# A minibinder against YtxJ, swap by swap

We start with a helical minibinder of 93 residues, sitting against the loops and helices of its target, the bacillithiol system protein YtxJ from Halobacillus.

Here is the target: MSIQLLKTKEEFAKVLNNEPIFFLLKHSLTCPISATAESEYEQYSQHSKIPCYELFVQDARELSNQVASDFEVRHQSPQAILFKDQQVAWHDSHGKLTKERLKHAAVEE

And here is the starting design: GNFSEEDEKAMKKIKKLLENREDPKFVKEILKILEENPEIKKMFKEFLKKNGLLESFEKHYKELEKFPREDQIDFAASTGYTILELYEEKKNQ

Predicted starting complex, target first:
């Protein structure tokens, strides 16, 4: 599946209300370590049955901050968040975020 | 690499700094740890090289002060967390 870009709170609200399960990746355009996570996320998404969404922190700062505040998940970049039934089921955020970790989260959660 | 008592102290300091990113010194202190600890710097550079990130990281690091403060904090936090993860990975090998 292709990764879908989110820019606004309204776009995120639609996803949250319409998708029973989905991933969100926070990607920073000014942090090179995020590029590795982006590549891993793209590889995971190619074979995922779970919808994959992404925001660019520099283009979606308000949405990024709202996600951290509303779900009490400290902002990180890169950061992957799994949402299930409108709640955070899992998140991970570090320079070694891999498609294997995403796949494991999808199975365990 | 062999990790010393000084390396362990650096990891504890990184963990503490990451708890309070709002501290005005946060960015400077994370980058200082990277610059002042040769074994940590070597480990981090090896990671960057393996992932094709060295040139990009050095470019962004050189220009870091020109970015909005929030982006500087994200850069430093990502660096700090990556160092901790790499340390734990090598320690467990």
């Amino acid at each position: 599946m292709s990764i879908q870009l989110l820019k606004t709170k309204e776009e995120f609200a639609k996803v949250l209300n319409n998708e029973p399960i989905f991933f969100l990746l926070k990607h920073s355009l000014t942090c090179p370590i995020s590029a590795t996570a982006e590549s891993e996320y793209e590889q995971y998404s190619q074979h995922s049955k779970i919808p994959c969404y992404e925001l660019f922190v520099q283009d979606a700062r308000e949405l990024s901050n709202q996600v951290a505040s509303d779900f009490e998940v400290r902002h990180q970049s890169p950061q992957a968040i799994l949402f299930k039934d409108q709640q955070v089921a899992w998140h991970d955020s570090h320079g070694k975020l891999t498609k294997e970790r995403l796949k494991h989260a999808a199975v365990e959660e | 690499g062999n990790f010393s008592e000084e390396d362990e102290k650096a990891m504890k300091k990184i963990k503490k700094l990451l708890e309070n990113r709002e501290d005005p010194k946060f960015v400077k202190e994370i980058l200082k740890i990277l610059e002042e600890n040769p074994e940590i710097k070597k480990m981090f550079k090896e990671f960057l090289k393996k992932n094709g990130l060295l040139e990009s990281f050095e470019k962004h690091y050189k220009e870091l002060e020109k970015f909005p403060r929030e982006d500087q904090i994200d850069f430093a936090a990502s660096t700090g967390y990556t160092i901790l993860e790499l340390y734990e990975e090598k320690k467990n090998q």

Every structure and every effect on binding that follows is computed, not measured.

The binder's fourth helix gathers Leu53, Ser56, Phe57 and His60 around the target's Pro32, while Phe44, from the third helix, leans on the target's Ile33. The fifth helix adds Phe75 to that cluster, but much of its work is polar. At one end, its Glu70, Asp71 and Asp74 form salt bridges with the target's Arg61; at the other, its Thr82, Glu85 and Glu89 meet the target's Gly95 and Lys96. Off to the side, the binder's Leu18 and Arg21 hold the target loop running from Arg74 to Gln76.

Each mutant is made from the best design so far and compared with it. We'll call that design the baseline.

## The target's Arg74 loop and Pro32 patch

We begin with E19W, in the binder's first helix, and predicted binding is essentially unaffected. Glu19 only grazes the target's Arg74. The tryptophan makes a hydrogen bond to that arginine, but through the backbone, which any residue can offer, so the large ring seems to add little. We keep the glutamate.

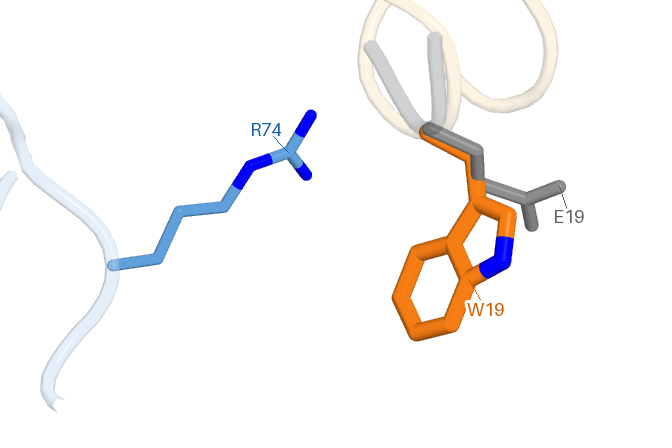
E19W beside the target's Arg74, with the old side chain in gray, the new one in orange and the target in blue. In every panel, a dashed line is a polar contact in that particular model; only those that persist from model to model count as bonds in the text.

Our model estimates that L53I, in the fourth helix, boosts binding. Leu53 rests on the target's Pro32, whereas isoleucine reaches both Pro32 and Ile33. The two side chains are the same size and differ in where they branch, so the gain probably comes from a closer match to this hydrophobic patch. The binder's Asp71 slips off the target's Thr30, but the mutant still becomes our baseline.

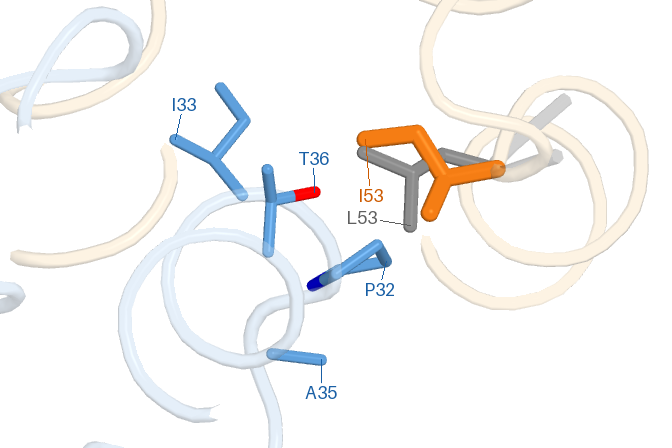
L53I with the target's Pro32, Ile33, Ala35 and Thr36.

## The fifth helix and the target's Arg61

Set D74E against that baseline, and the prediction comes back about equivalent. The binder's Asp74 makes a salt bridge with the target's Arg61 and a hydrogen bond with its His75. Glutamate makes both as well, so the site apparently accommodates an acid of either length. Asp74 stays.

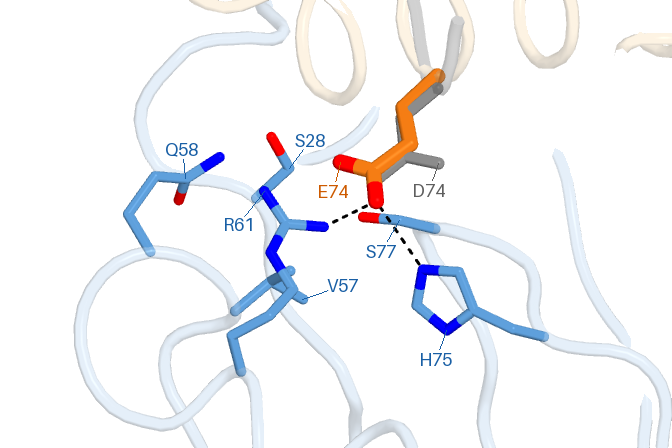
D74E among target residues including Gln58, Arg61 and His75.

The binder with E70D should, by prediction, bind the target more avidly than the baseline. That may surprise you: Glu70 lies along the target's Arg61 and forms a salt bridge with it, while the shorter aspartate hardly reaches it. The contacts don't explain the gain, though they suggest that this particular bridge is dispensable. We carry Asp70 forward with Ile53.

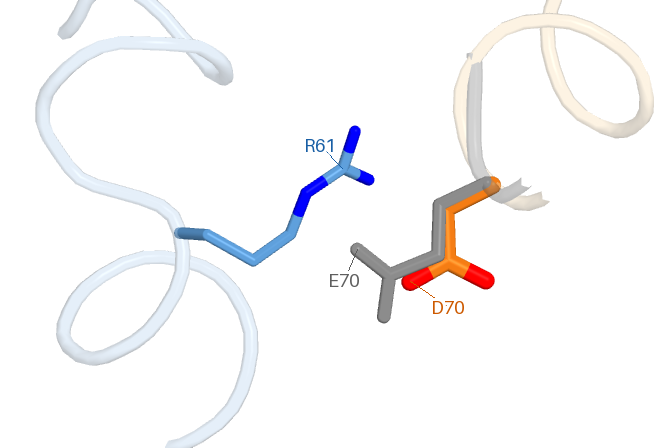
E70D facing the target's Arg61.

As for Y61L and S78A, made together, predicted binding improves. Binder position 61, in the fourth helix, has no consistent contact with the target as either tyrosine or leucine. Ser78, in the fifth helix, brushes the target's Cys31, Ile33, Ser77, Pro78 and His94, and alanine there settles against Ile33. The binder's Tyr81 also gains a hydrogen bond to the target's Arg74.

A methyl group may suit this enclosed spot better than a hydroxyl, which is costly to bury without a partner. But neither swap is tested alone, so the credit belongs to the pair, and both join the baseline.

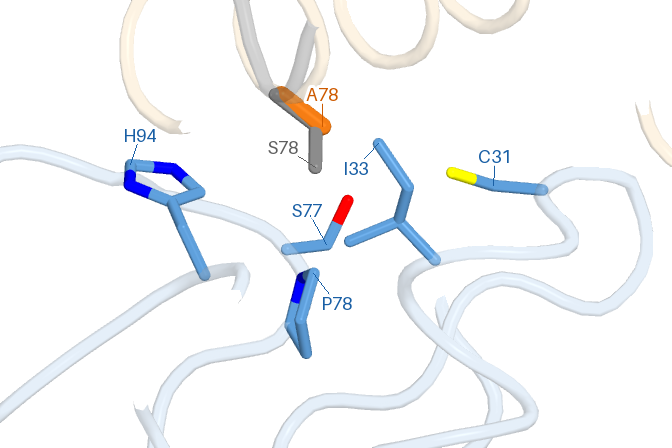
S78A surrounded by the target's Cys31, Ile33, Ser77, Pro78 and His94.

The model estimates that D70V leaves binding much as it is. In the current baseline, Asp70 does rest against the target's Arg61. Valine makes only glancing contact, and the binder's Asp74 loses its salt bridge to that arginine. Position 70 seems not to need a charge, but with nothing gained, we keep the aspartate.

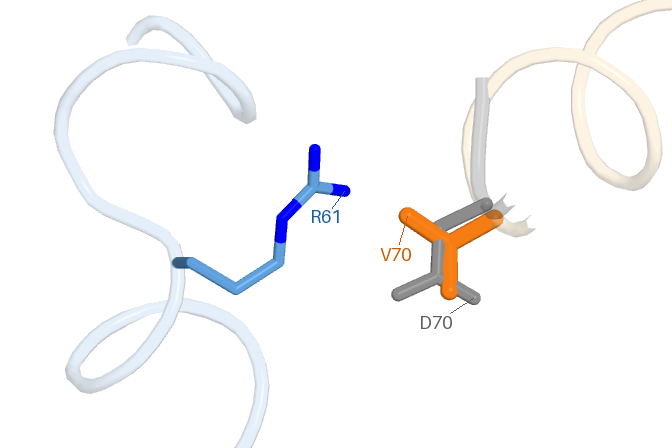
D70V next to the target's Arg61.

## Around the target's Pro32, Gln76 and Thr30

Compare I53R with the baseline, and the computed verdict is far worse. Isoleucine covers the target's Pro32 and Ile33. Arginine leaves both for the target's Ala35, lying against it and hydrogen bonding to its backbone. The likely lesson is that a new hydrogen bond can't repay the loss of well-fitted hydrophobic packing. Ile53 remains.

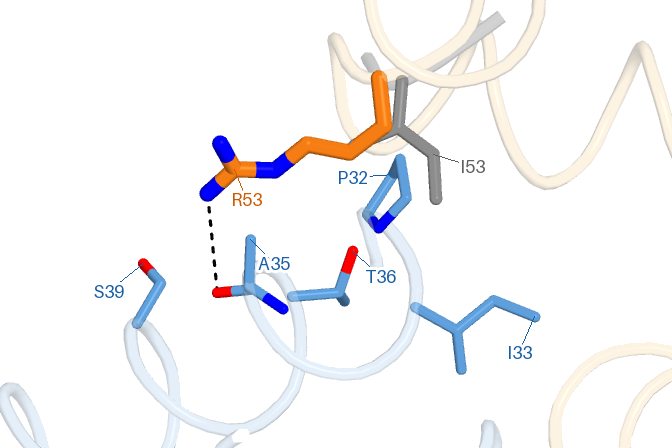
I53R with the target's Pro32, Ile33, Ala35, Thr36 and Ser39.

With R21N, in the loop after the first helix, the binder is expected to hold on about as avidly as the baseline. Arg21 hydrogen bonds to the target's Gln76 and to the backbone of its His75, but also brings a positive charge close to the target's Arg74. Asparagine gives up the bonds and merely skims Arg74. Perhaps the lost bonds and the relieved repulsion cancel. The baseline stands.

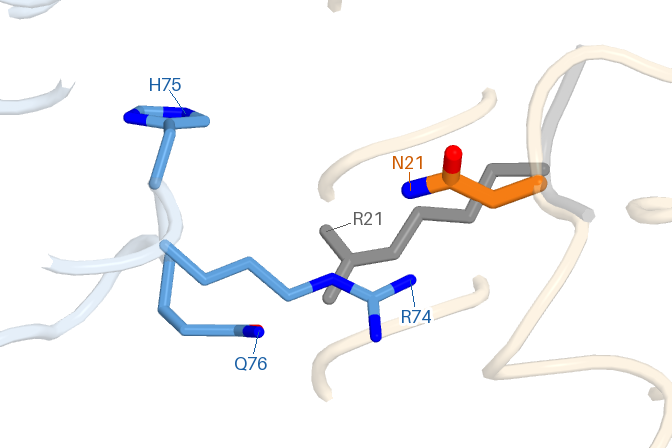
R21N alongside the target's Arg74, His75 and Gln76.

When it comes to F67Y, in the loop before the fifth helix, modelled binding hardly changes. Either ring lies against the target's Thr30, and the added hydroxyl finds no new partner on the target. We stay with phenylalanine.

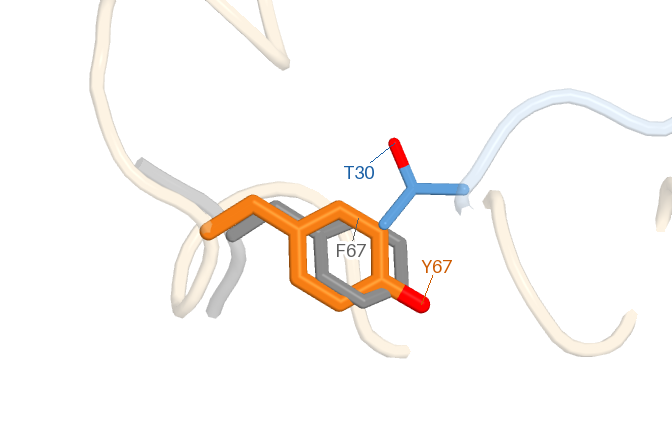
F67Y beside the target's Thr30.

Our model estimates that S56F, in the fourth helix, diminishes binding. Serine sits against the target's Pro32; phenylalanine keeps that contact and extends to the target's Ala35. Meanwhile the binder's His60, a turn along the helix, comes away from Pro32. The bulky ring may be gaining its contact at a neighbour's expense, and we leave it behind.

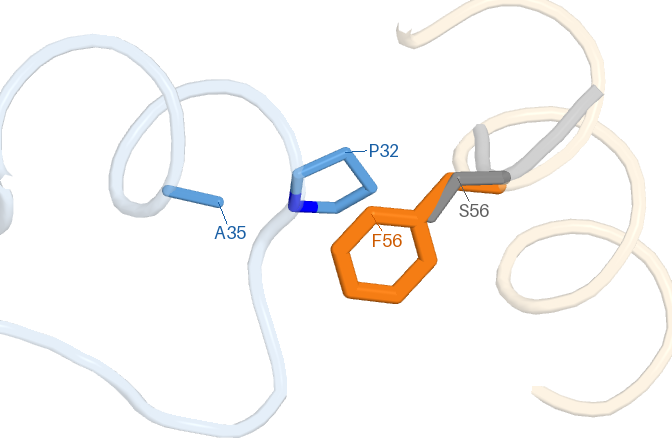
S56F with the target's Pro32 and Ala35.

## From the target's Pro32 and Ile33 across to Lys96

Put D71N and A78W together against the baseline, and the prediction is far worse. In the baseline, Asp71 hydrogen bonds to the target's Gln58 and pairs with its Arg61, while Ala78 touches its Ile33. The mutant can't be placed on the target with any confidence, so we have no new contacts to trust. Tryptophan may be too big, the lost charge may matter, or both. Neither swap is kept.

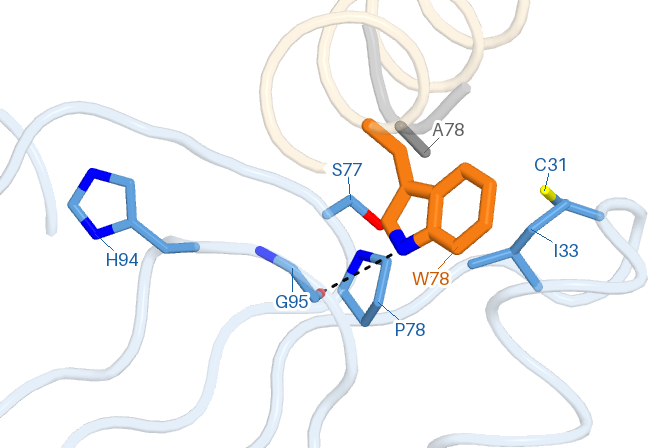
A78W with target residues including Cys31, Ile33, Pro78 and His94.

The binder with A78Q is predicted to bind far less avidly than the baseline. Where alanine rests on the target's Ile33, glutamine presses on Cys31 and Pro78 as well. The binder's Thr82 now meets Ile33 too, and its Tyr81 loses the hydrogen bond to the target's Arg74. Despite the extra contact, a long polar side chain probably fits badly in this tight, largely nonpolar space. We keep Ala78.

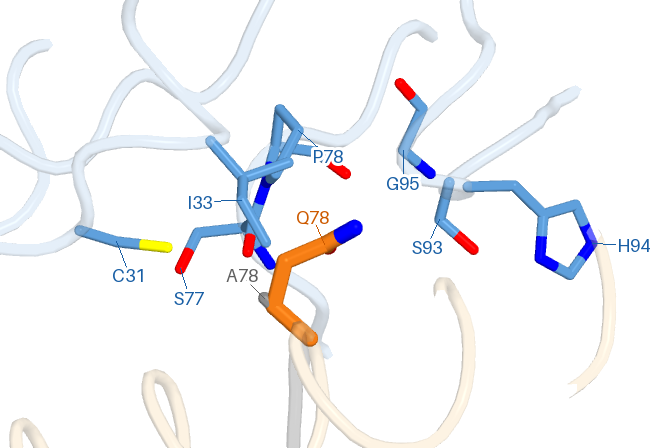
A78Q among target residues including Cys31, Ile33 and Pro78.

In the case of S56L, predicted binding suffers. Leucine touches the target's Pro32, as serine does. Elsewhere, the binder's His60 gains a hydrogen bond to the backbone of the target's Thr30, and its Tyr81 lets go of the target's Arg74. As with phenylalanine, extra bulk here seems to nudge the surrounding interface, so the serine stays.

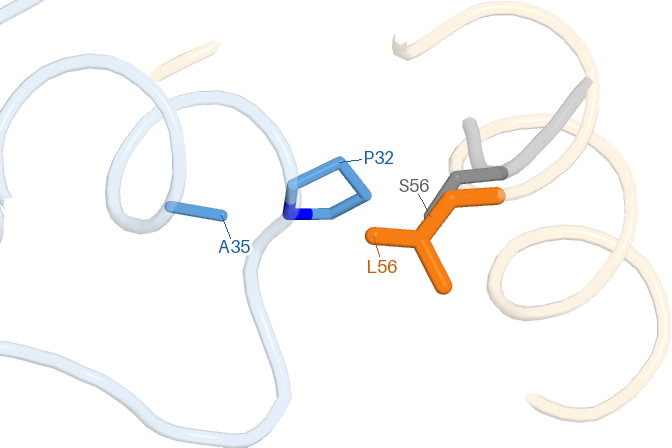
S56L near the target's Pro32 and Ala35.

The model estimates that S56W combined with T82S weakens binding. Tryptophan adds the target's Ala35 to serine's contact with Pro32, and the binder's His60 trades its own hold on Pro32 for a hydrogen bond to the target's Thr30 backbone. In the fifth helix, Thr82 hydrogen bonds to the backbone of the target's Gly95, whereas Ser82 only brushes the target's Ile33. The binder's Tyr81 again loses its bond to Arg74.

This fits the idea of crowding at position 56, but we can't divide the blame between the swaps. Both are dropped.

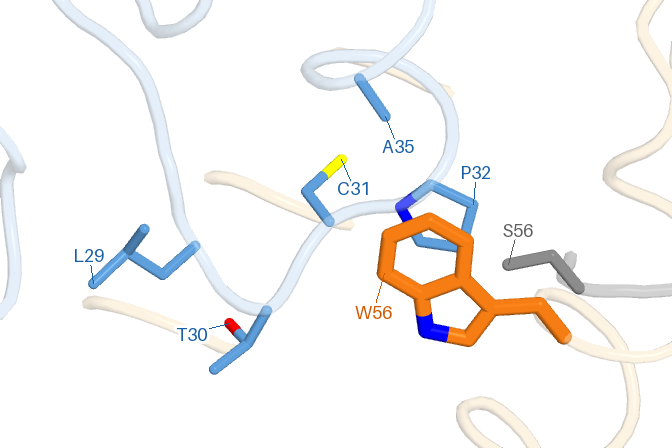
S56W with target residues including Thr30, Pro32 and Ala35.

Weigh E85D against the baseline, and the two are computed to be roughly equivalent. Here Glu85, in the fifth helix, lies against the target's Lys96 and hydrogen bonds to the backbone of its Gly95. Aspartate keeps only the Lys96 contact. Notice that the bond from the binder's Tyr81 to the target's Arg74 disappears here too, so its loss alone is unlikely to explain the earlier setbacks. We retain Glu85.

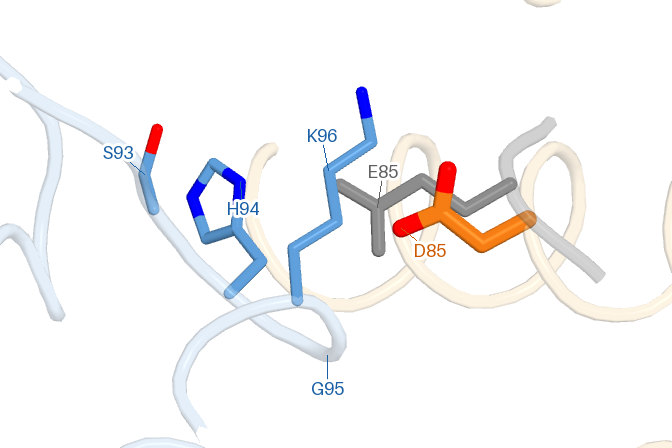
E85D beside the target's Ser93, His94, Gly95 and Lys96.

With A78I, the binder is expected to bind less avidly than the baseline. Isoleucine keeps alanine's contact with the target's Ile33 and spreads onto its Gln76, Pro78, His94 and Gly95. The binder's Phe47 picks up the target's Lys96, and its Tyr81 loses the Arg74 bond. The penalty is smaller than with glutamine, which suggests that being hydrophobic helps but size is still a problem. Alanine holds its place.

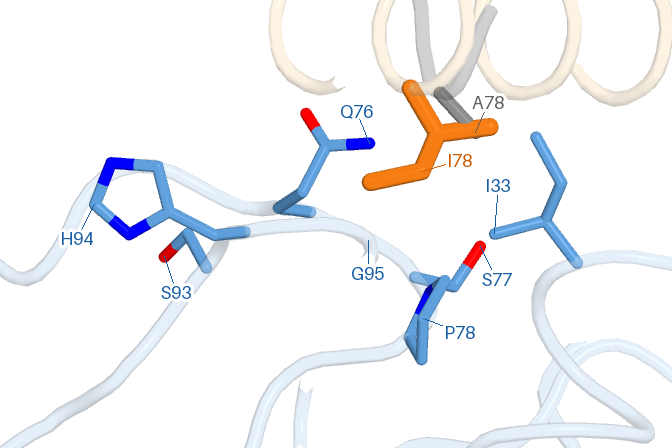
A78I among target residues including Ile33, Gln76, Pro78, His94 and Gly95.

## Along the target's Thr30 to Ala35

Turning to F67L with F75M, predicted binding is about unchanged. Leucine takes over Phe67's contact with the target's Thr30. Phe75 lies on the target's Cys31 and Pro32, while methionine only skims those residues and Thr30. This pair of aromatic rings appears replaceable by other hydrophobic groups, although one swap could be masking the other. The baseline keeps both phenylalanines.

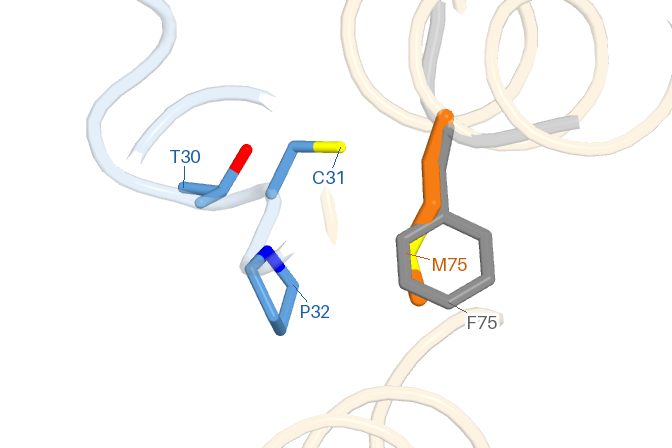
F75M with the target's Thr30, Cys31 and Pro32.

Our model estimates that E46Q with I53D sharply diminishes binding. Position 46, in the third helix, makes no lasting contact with the target before or after. At position 53, isoleucine's packing against the target's Pro32 and Ile33 is gone, and aspartate scarcely reaches the target's Ala35. The swaps aren't separated, but after the arginine result, a charge at position 53 is the natural suspect. We take neither.

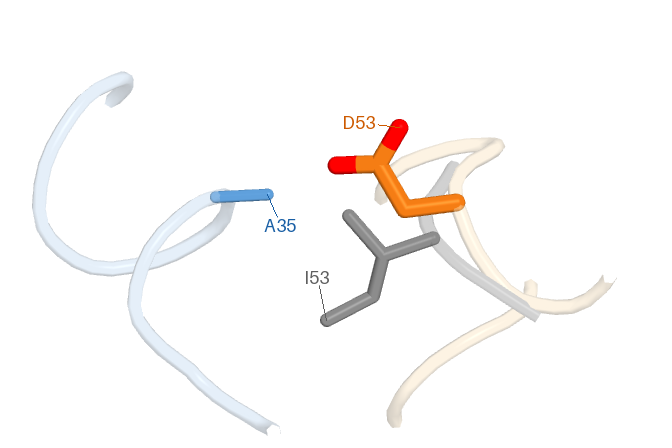
I53D near the target's Ala35, with the old binder superimposed on the new pose.

Set D70A and A78Y against the baseline, and the prediction is far worse. The baseline has Asp70 on the target's Arg61 and Ala78 on its Ile33; for the mutant, no reliable arrangement of the complex emerges. Since position 70 tolerates valine, while glutamine and isoleucine each hurt at position 78, the tyrosine is the likelier cause, though that remains an inference. The baseline is unchanged.

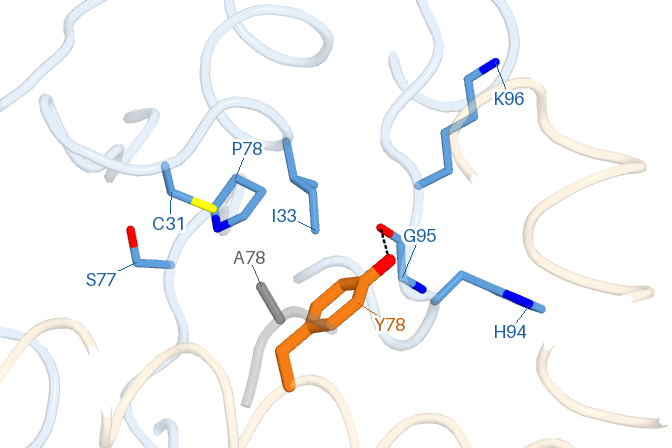
A78Y with target residues including Cys31, Ile33, Pro78, His94 and Lys96.

## The interface as a whole

The best design, then, carries L53I, Y61L, E70D and S78A. It is predicted to bind far better than the starting design, and its interface is modelled with confidence.

Here is its sequence: GNFSEEDEKAMKKIKKLLENREDPKFVKEILKILEENPEIKKMFKEFLKKNGILESFEKHLKELEKFPRDDQIDFAAATGYTILELYEEKKNQ

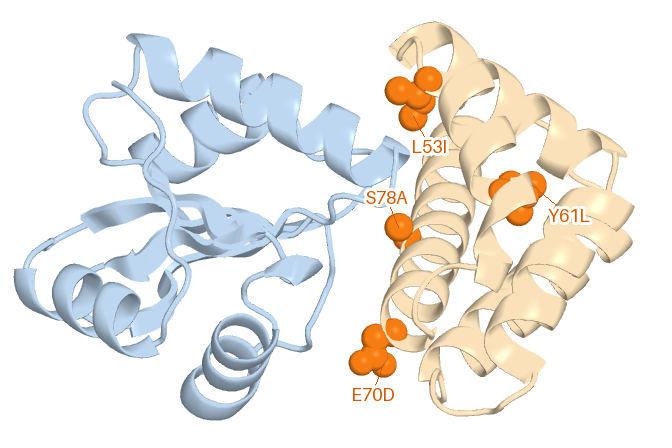
The whole final complex, with the target in pale blue, the binder in pale orange and the side chains that differ from the start as orange spheres.

So what does this target want? Above all, the predictions favor a close hydrophobic fit around its Pro32 and Ile33. On the binder, that means isoleucine at position 53 and small residues nearby: serine at 56 and alanine at 78, the latter adopted together with Leu61. The binder's Phe44, Phe57 and His60 complete the patch, though no swap tests them. Positions 67 and 75 seem more forgiving, accepting tyrosine at 67, or leucine and methionine as a pair.

Around that core, the favored design offers Asp71 and Asp74 to the target's Arg61, and Thr82 and Glu85 to the backbone of its Gly95. Asp71 and Thr82 change only in double mutants that fare worse, so keeping them is the cautious choice. Either acid serves at binder positions 74 and 85. Position 70 does better with aspartate than glutamate, yet about as well with valine, and the swaps at 19 and 21 make little difference.

The predictions argue against charge at binder position 53, bulk at 56, and side chains much larger than alanine at 78. At those last two positions, bigger residues often touch more of the target and are still predicted to bind it less well.